Designing a minibinder for a Streptomyces acyl carrier protein

The starting design is a 74-residue minibinder with three helices, set against a largely helical face of an acyl carrier protein from Streptomyces. All structures and binding effects described here are computed, and none is measured.

Target: MHTSDRTSEHTSHRASDHTETSTRVLAVLEKRFGDAARTLAPDADLSDALPGFDSLAALEYVTAVEGEFGIEVDFVGDDVRYWFSTLDRTAEYVRECVEDQAA

Starting design: PRRRSSRRERRLEELKVFREIARDRGDYRVARALVRIIERVERASDDEVDAIFRESFEELREYAEDAEEEEEER

Modelled complex:
Amino acid sequence: MHTSDRTSEHTSHRASDHTETSTRVLAVLEKRFGDAARTLAPDADLSDALPGFDSLAALEYVTAVEGEFGIEVDFVGDDVRYWFSTLDRTAEYVRECVEDQAA
Amino acid sequence: PRRRSSRRERRLEELKVFREIARDRGDYRVARALVRIIERVERASDDEVDAIFRESFEELREYAEDAEEEEEER
């Protein structure tokens, strides 16, 4: 009998780590969008939920997230449209980048 | 050792990806502004590219507005 050990079943602390990352990403958005960012649902599409979130604002957002977390986004290899479309997806992507790029 | 794209190459990739995103969204004024900025970055040194990004998001939006005005005048 084989069990896959790729699942993260030993201890889940994802919720608290996700919340901390999400809070920092939200702070990045609050700098530009103020109160609109404060009421942002974690799964809301940013281009729908934030007034003025056009393609240039999206570029600024990704760049600010790179600086906030000290990560390098793979603009060619990763679907940045998808990963940076909501707060939750951005937070998940950031955690994976931090883990992969940790020294 | 690590093999990393230069900052210039990374910023060019970023700008080109967002140009396509802008085109897909119908943000044609933004896409046109990004073409102009890509051309500027292609002439720039790595240090100039970081300065363009660090202080230039407001200038990038101004480029998009200027492109709109020029198109209307022509």

The binder's first helix lays Val17 and Phe18 on a nonpolar target patch formed by Ala58, Leu59, Val62 and Phe75. Around them, binder Arg10, Arg11 and Asp24 form salt bridges with target Glu72, Glu66 and Arg81, respectively. Binder Asp27, in a loop, hydrogen-bonds to target Ser55, while Val30 in the second helix and Phe57 and Leu60 in the third gather around target Leu56. Each mutant is made from, and compared with, the best design so far, called the template. All substitutions are in the binder.

1. What does Arg10Lys do in the first helix? The mutant scores below the template. Arginine forms a salt bridge with target Glu72 and a hydrogen bond to the backbone of Val73, whereas lysine only rests against Glu72. Positive charge alone seems insufficient without a side chain that reaches its polar partners. Arg10 stays.

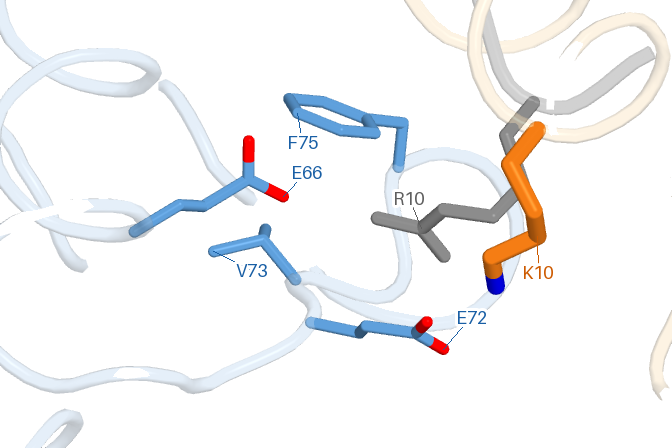
Arg10Lys beside target Glu66, Glu72, Val73 and Phe75, with the old side chain in gray, the new one in orange and target residues in blue. Here and below, any dashes link polar atoms that lie close in one sampled model; some don't hold up in repeat predictions, and the text doesn't count them.

2. How does Glu14Ala/Asp24Glu/Val30Pro/Leu60Met fare? It scores about level with the template and is not kept. Ala14 still touches target Phe75 but loses Leu59 and the hydrogen bond to Thr63. Glu24 preserves the bridge to target Arg81, Pro30 trades Ser55 and Leu56 for Asp54, and Met60 only grazes Leu56. Elsewhere, binder Phe18 gains target Val80 and binder Leu34 gains Leu56, while binder Phe57 leaves Thr63. Gains and losses may cancel.

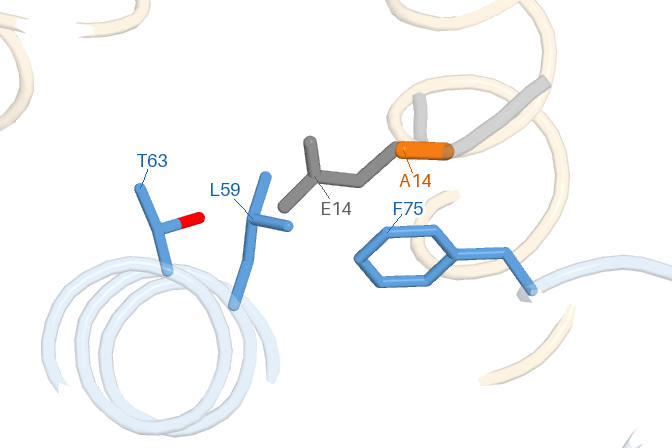
Glu14Ala with target Leu59, Thr63 and Phe75.

3. What about Leu60Met alone, in the third helix? Computed binding is essentially unchanged. Methionine lies against target Leu56 as leucine does, suggesting that either nonpolar side chain serves. The template keeps leucine.

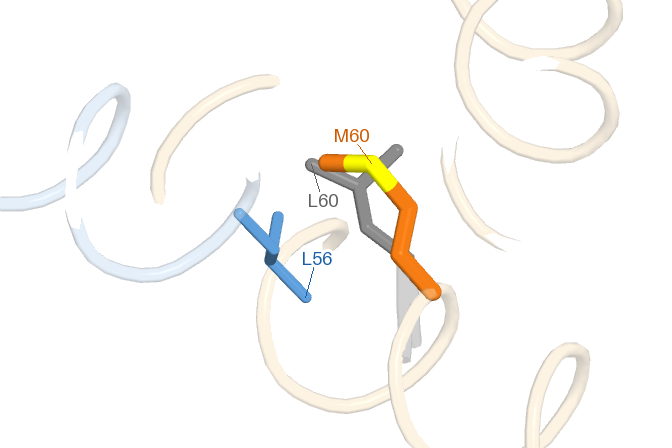
Leu60Met with target Leu56.

4. What follows from Phe57Leu, in the same helix? Computed binding goes up, and this mutant becomes the template. Phenylalanine spreads over target Leu56, Leu59, Glu60 and Thr63, while leucine touches only Leu59. Binder Val30 also leaves target Ser55, and binder Asp27 comes near the like-charged target Asp54. These contacts do not explain the gain, though a smaller side chain may let the helix settle more comfortably.

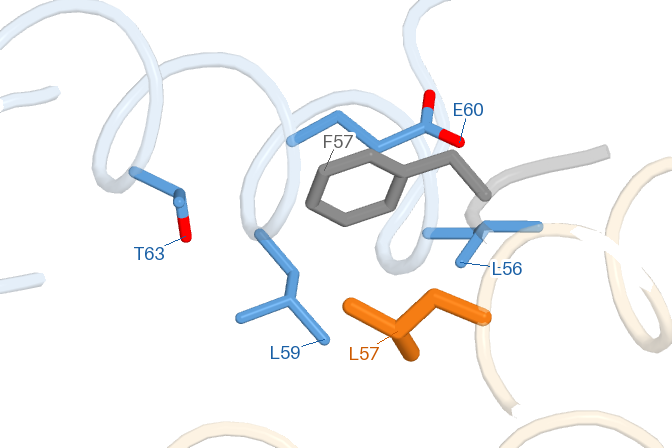
Phe57Leu with target Leu56, Leu59, Glu60 and Thr63.

5. Does Arg2Val, at the binder's N-terminal end, make a difference? The mutant scores about the same, so arginine remains. In this template Arg2 forms a salt bridge with target Asp74, and valine finds no lasting partner. A bridge from a probably flexible tail appears to be worth little.

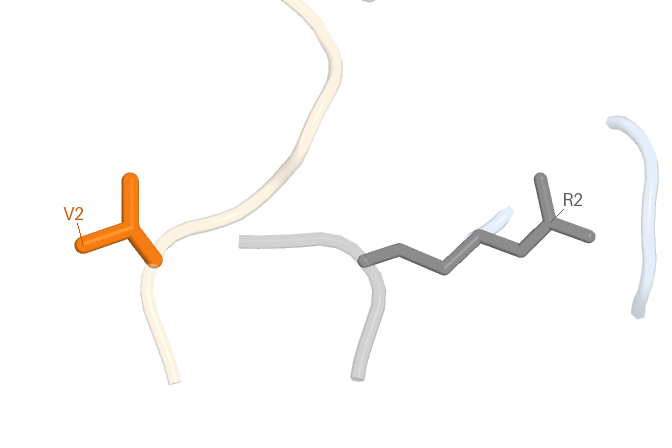
Arg2Val, with the old binder laid onto the new pose and no target residue close enough to draw.

6. What happens with Glu14Ala alone, in the first helix? Computed binding goes down, and Glu14 stays. Alanine keeps target Phe75 but gives up Leu59 and the hydrogen bond to Thr63, which binder Phe53 now touches. Those contacts apparently outweigh glutamate's closeness to the like-charged target Glu66. In mutant 2, the accompanying substitutions or the earlier template may have masked the cost.

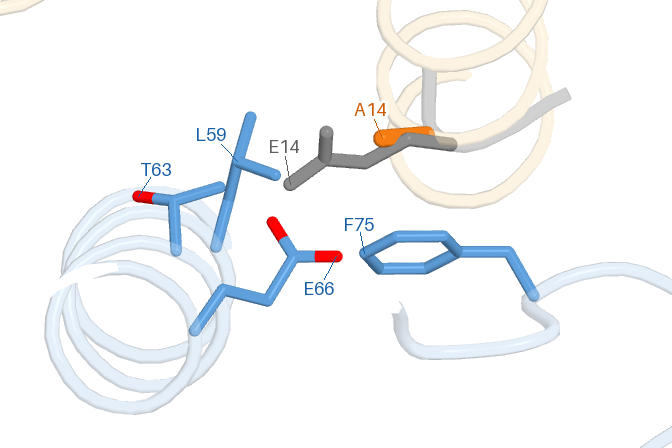
Glu14Ala with target Leu59, Thr63, Glu66 and Phe75.

7. Where does Arg10His/Glu13Asn/Val17Leu/Phe53Tyr land? It scores above the template and replaces it. By now Arg10 merely leans on target Glu72; histidine keeps that contact, adds Phe75 and hydrogen-bonds to Glu66. Asn13 lies on target Val76 as glutamate did, and the longer Leu17 reaches Val80 as well as Phe75. In the third helix, the hydroxyl of Tyr53 turns a glancing contact with target Thr63 into a hydrogen bond. Several of these changes could help, but none can be credited individually.

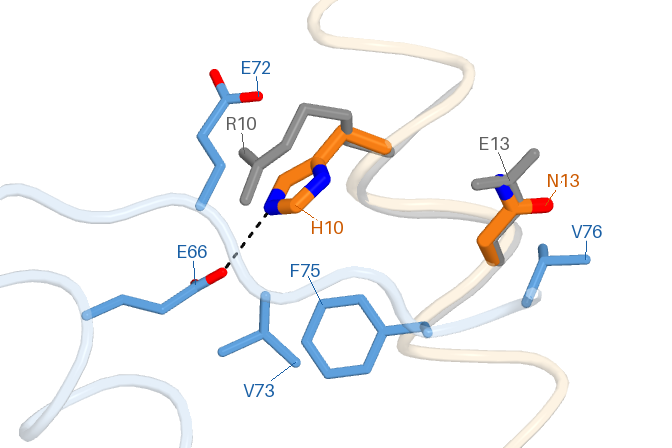
Arg10His and Glu13Asn with target Glu66, Glu72, Val73, Phe75 and Val76.

8. How does Arg2Val behave on this template? Computed binding holds steady, and the substitution is dropped. This time neither arginine nor valine has a persistent contact with the target, consistent with a tail that contributes little.

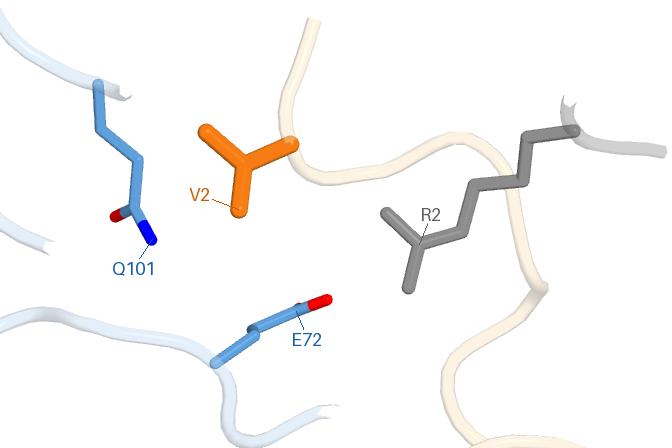
Arg2Val near target Glu72 and Gln101, with the old binder laid onto the new pose.

9. What is the effect of Asp47Glu, in the third helix? The mutant scores on a par with the template, which stands. Neither acid engages the target steadily, so the extra methylene presumably has nothing to act on.

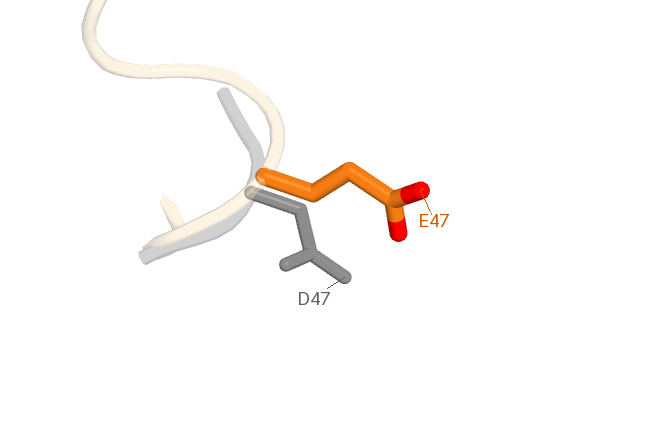
Asp47Glu, with no target residue close enough to draw.

10. What comes of Arg11Leu/Val30Phe/Tyr53Glu/Arg61Tyr? Computed binding goes down sharply, and none of these is carried forward. Leu11 loses the salt bridge to target Glu66, and Glu53 loses the hydrogen bond to Thr63. Arg61, which bridges to target Glu60 in this template, becomes a tyrosine that only lies against it. Phe30 adds target Ser55 to its contact with Leu56, and the binder shifts position. The lost polar bonds are a plausible cause, though their separate shares are unknown.

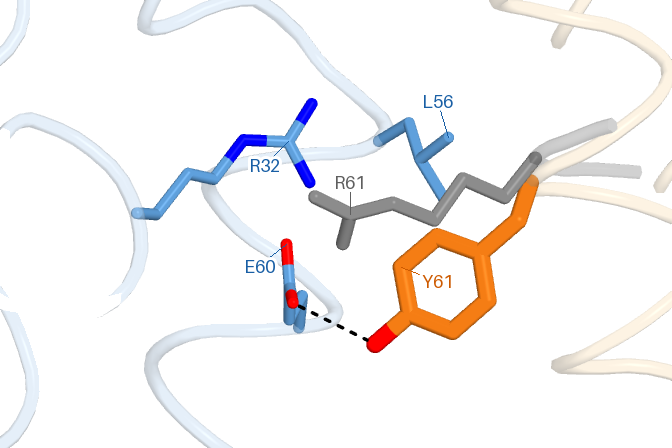
Arg61Tyr with target Arg32, Leu56 and Glu60.

11. What does Asp27Tyr do in the loop after the first helix? The mutant scores far below the template and is set aside. Aspartate hydrogen-bonds to target Ser55 despite the nearby negative charge of Asp54. With tyrosine, the binder cannot be placed reliably, so the new contacts are unknown. A bulky ring may be unable to replace a carboxylate at this tip of a target helix.

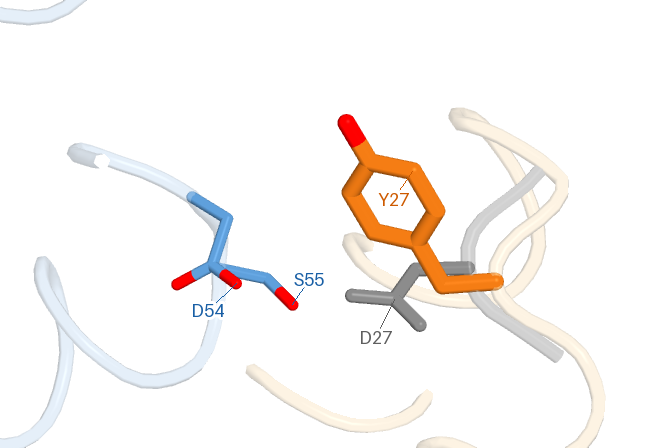
Asp27Tyr with target Asp54 and Ser55.

12. How does Phe18Trp, in the first helix, compare? Computed binding goes down steeply, so Phe18 stays. Tryptophan retains target Ala58, Leu59 and Val62, adds Phe75, Val80 and Ser55, and hydrogen-bonds to the Ser55 backbone. Binder Val30, however, loses target Leu56. The added contacts do not account for the fall; the larger ring may crowd the patch and disturb the packing around it.

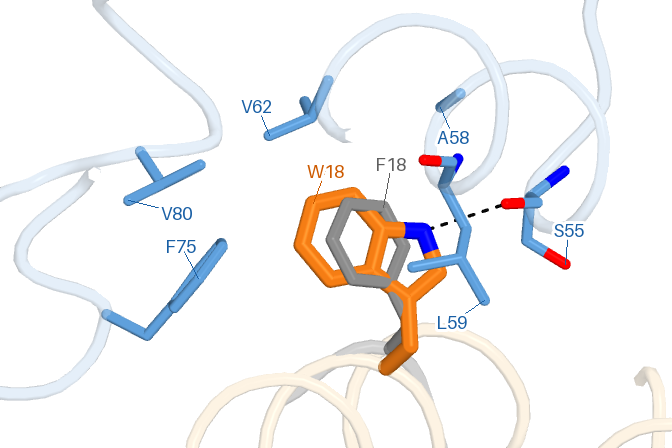
Phe18Trp with target Ser55, Ala58, Leu59, Val62, Phe75 and Val80.

13. What results from Ala64Val, further along the third helix? The mutant scores above the template and takes its place. Alanine hardly reaches target Leu56, while valine sits against it. The two added methyl groups probably help bury that leucine, even though binder Glu68 now comes near the like-charged target Asp54.

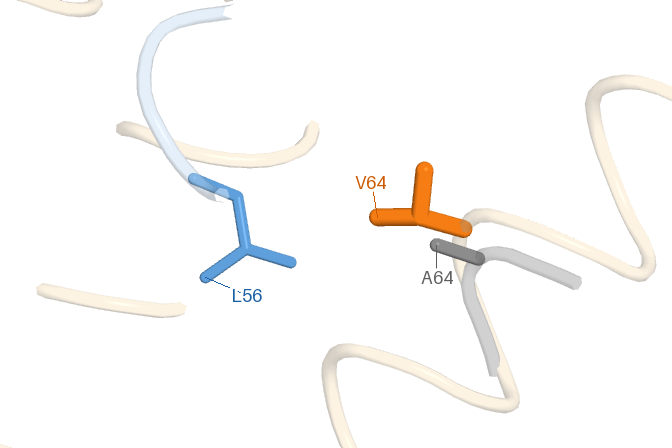
Ala64Val with target Leu56.

14. And Val64Trp, at the same position? Computed binding goes down, and valine is retained. Tryptophan loses target Leu56 and only brushes Asp54. Taken with alanine, this suggests a space that suits a modest nonpolar side chain: long enough to reach Leu56, yet small enough to fit beside it.

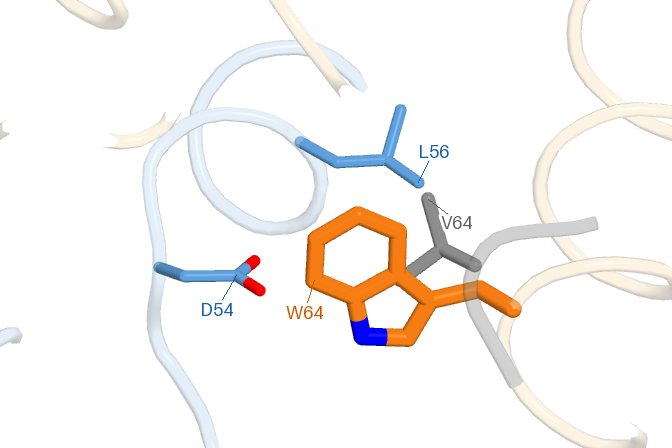
Val64Trp with target Asp54 and Leu56.

15. Does Arg54Leu, also in the third helix, change anything? It scores much like the template and is not adopted. Arginine has no stable target contact, and leucine only skims target Thr63, so the position seems peripheral.

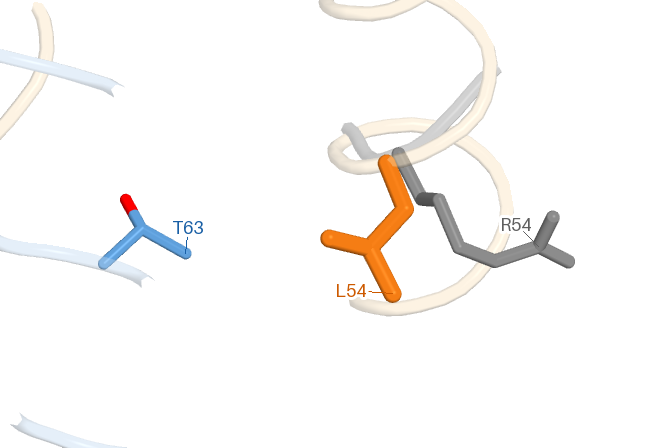
Arg54Leu with target Thr63.

16. What does Asp27Glu do in the loop? Computed binding stays about where it is, and aspartate remains. Glutamate keeps the hydrogen bonds to the side chain and backbone of target Ser55. It also lies against Ser55 and the like-charged Asp54, while binder Val30 loses target Leu56. Unlike tyrosine, either acid appears able to anchor this loop.

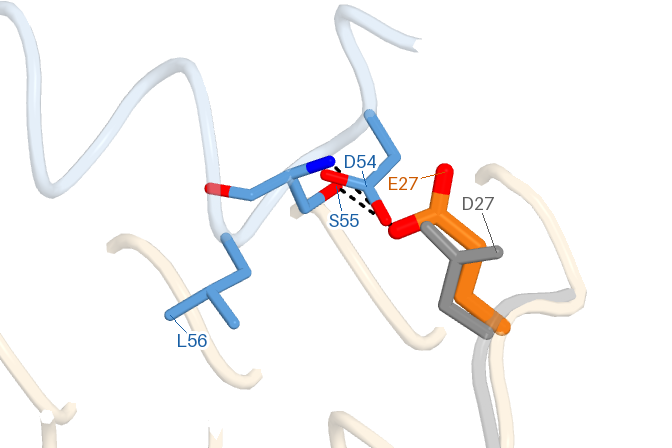
Asp27Glu with target Asp54, Ser55 and Leu56.

17. How does Arg61Glu fare in the third helix? The mutant scores far below the template and is discarded. Arginine lies on target Leu56 and bridges to Glu60, despite the positive Arg32 nearby. Glutamate loses both interactions and presses its negative charge against Glu60. Replacing attraction with repulsion likely explains much of the drop, and mutant 10 lost this same bridge.

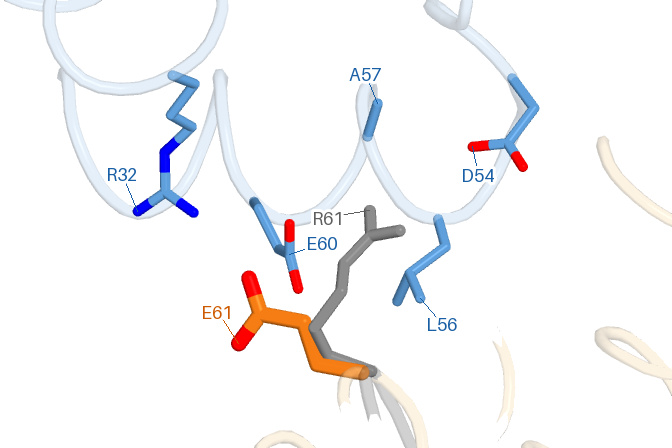
Arg61Glu with target Arg32, Asp54, Leu56, Ala57 and Glu60.

The best design overall is mutant 13, which carries Arg10His/Glu13Asn/Val17Leu/Phe53Tyr/Phe57Leu/Ala64Val. Its computed binding is far above that of the starting design, and its interface is predicted with confidence.

Final design: PRRRSSRREHRLNELKLFREIARDRGDYRVARALVRIIERVERASDDEVDAIYRESLEELREYVEDAEEEEEER

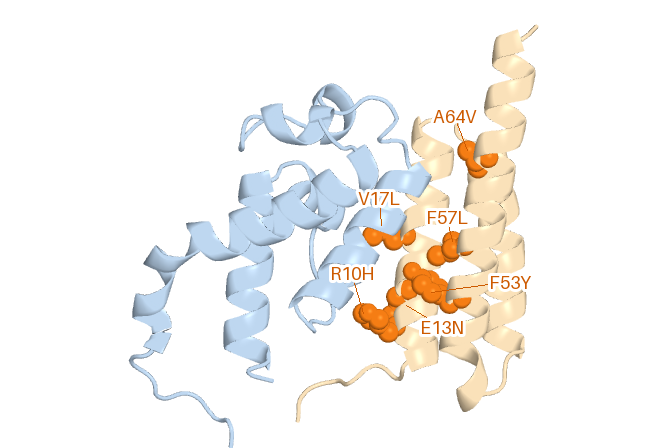
The final complex, with the target in pale blue, the binder in pale orange and the side chains that differ from the start as orange spheres.

For this target, the predictions favor a nonpolar center built from side chains of measured size. Binder Phe18 covers target Ala58, Leu59 and Val62, with Leu57 also on Leu59 and Leu17 on Phe75 and Val80. Target Leu56 is surrounded by binder Val30, Val64 and a leucine or methionine at 60.

Around that center, the predictions favor an acid at binder position 27 for target Ser55, glutamate at 14 for Thr63, and arginine at 61 for Glu60. The best design also directs His10 and Arg11 to target Glu66, Tyr53 to Thr63 and Asp24 to Arg81, although their individual contributions are not isolated. The substitutions tried at binder positions 2, 47 and 54 matter little. The predictions argue against tryptophan at 18 or 64, tyrosine at 27, phenylalanine in place of leucine at 57, lysine at 10, alanine at 14, and a negative charge at 61 facing target Glu60.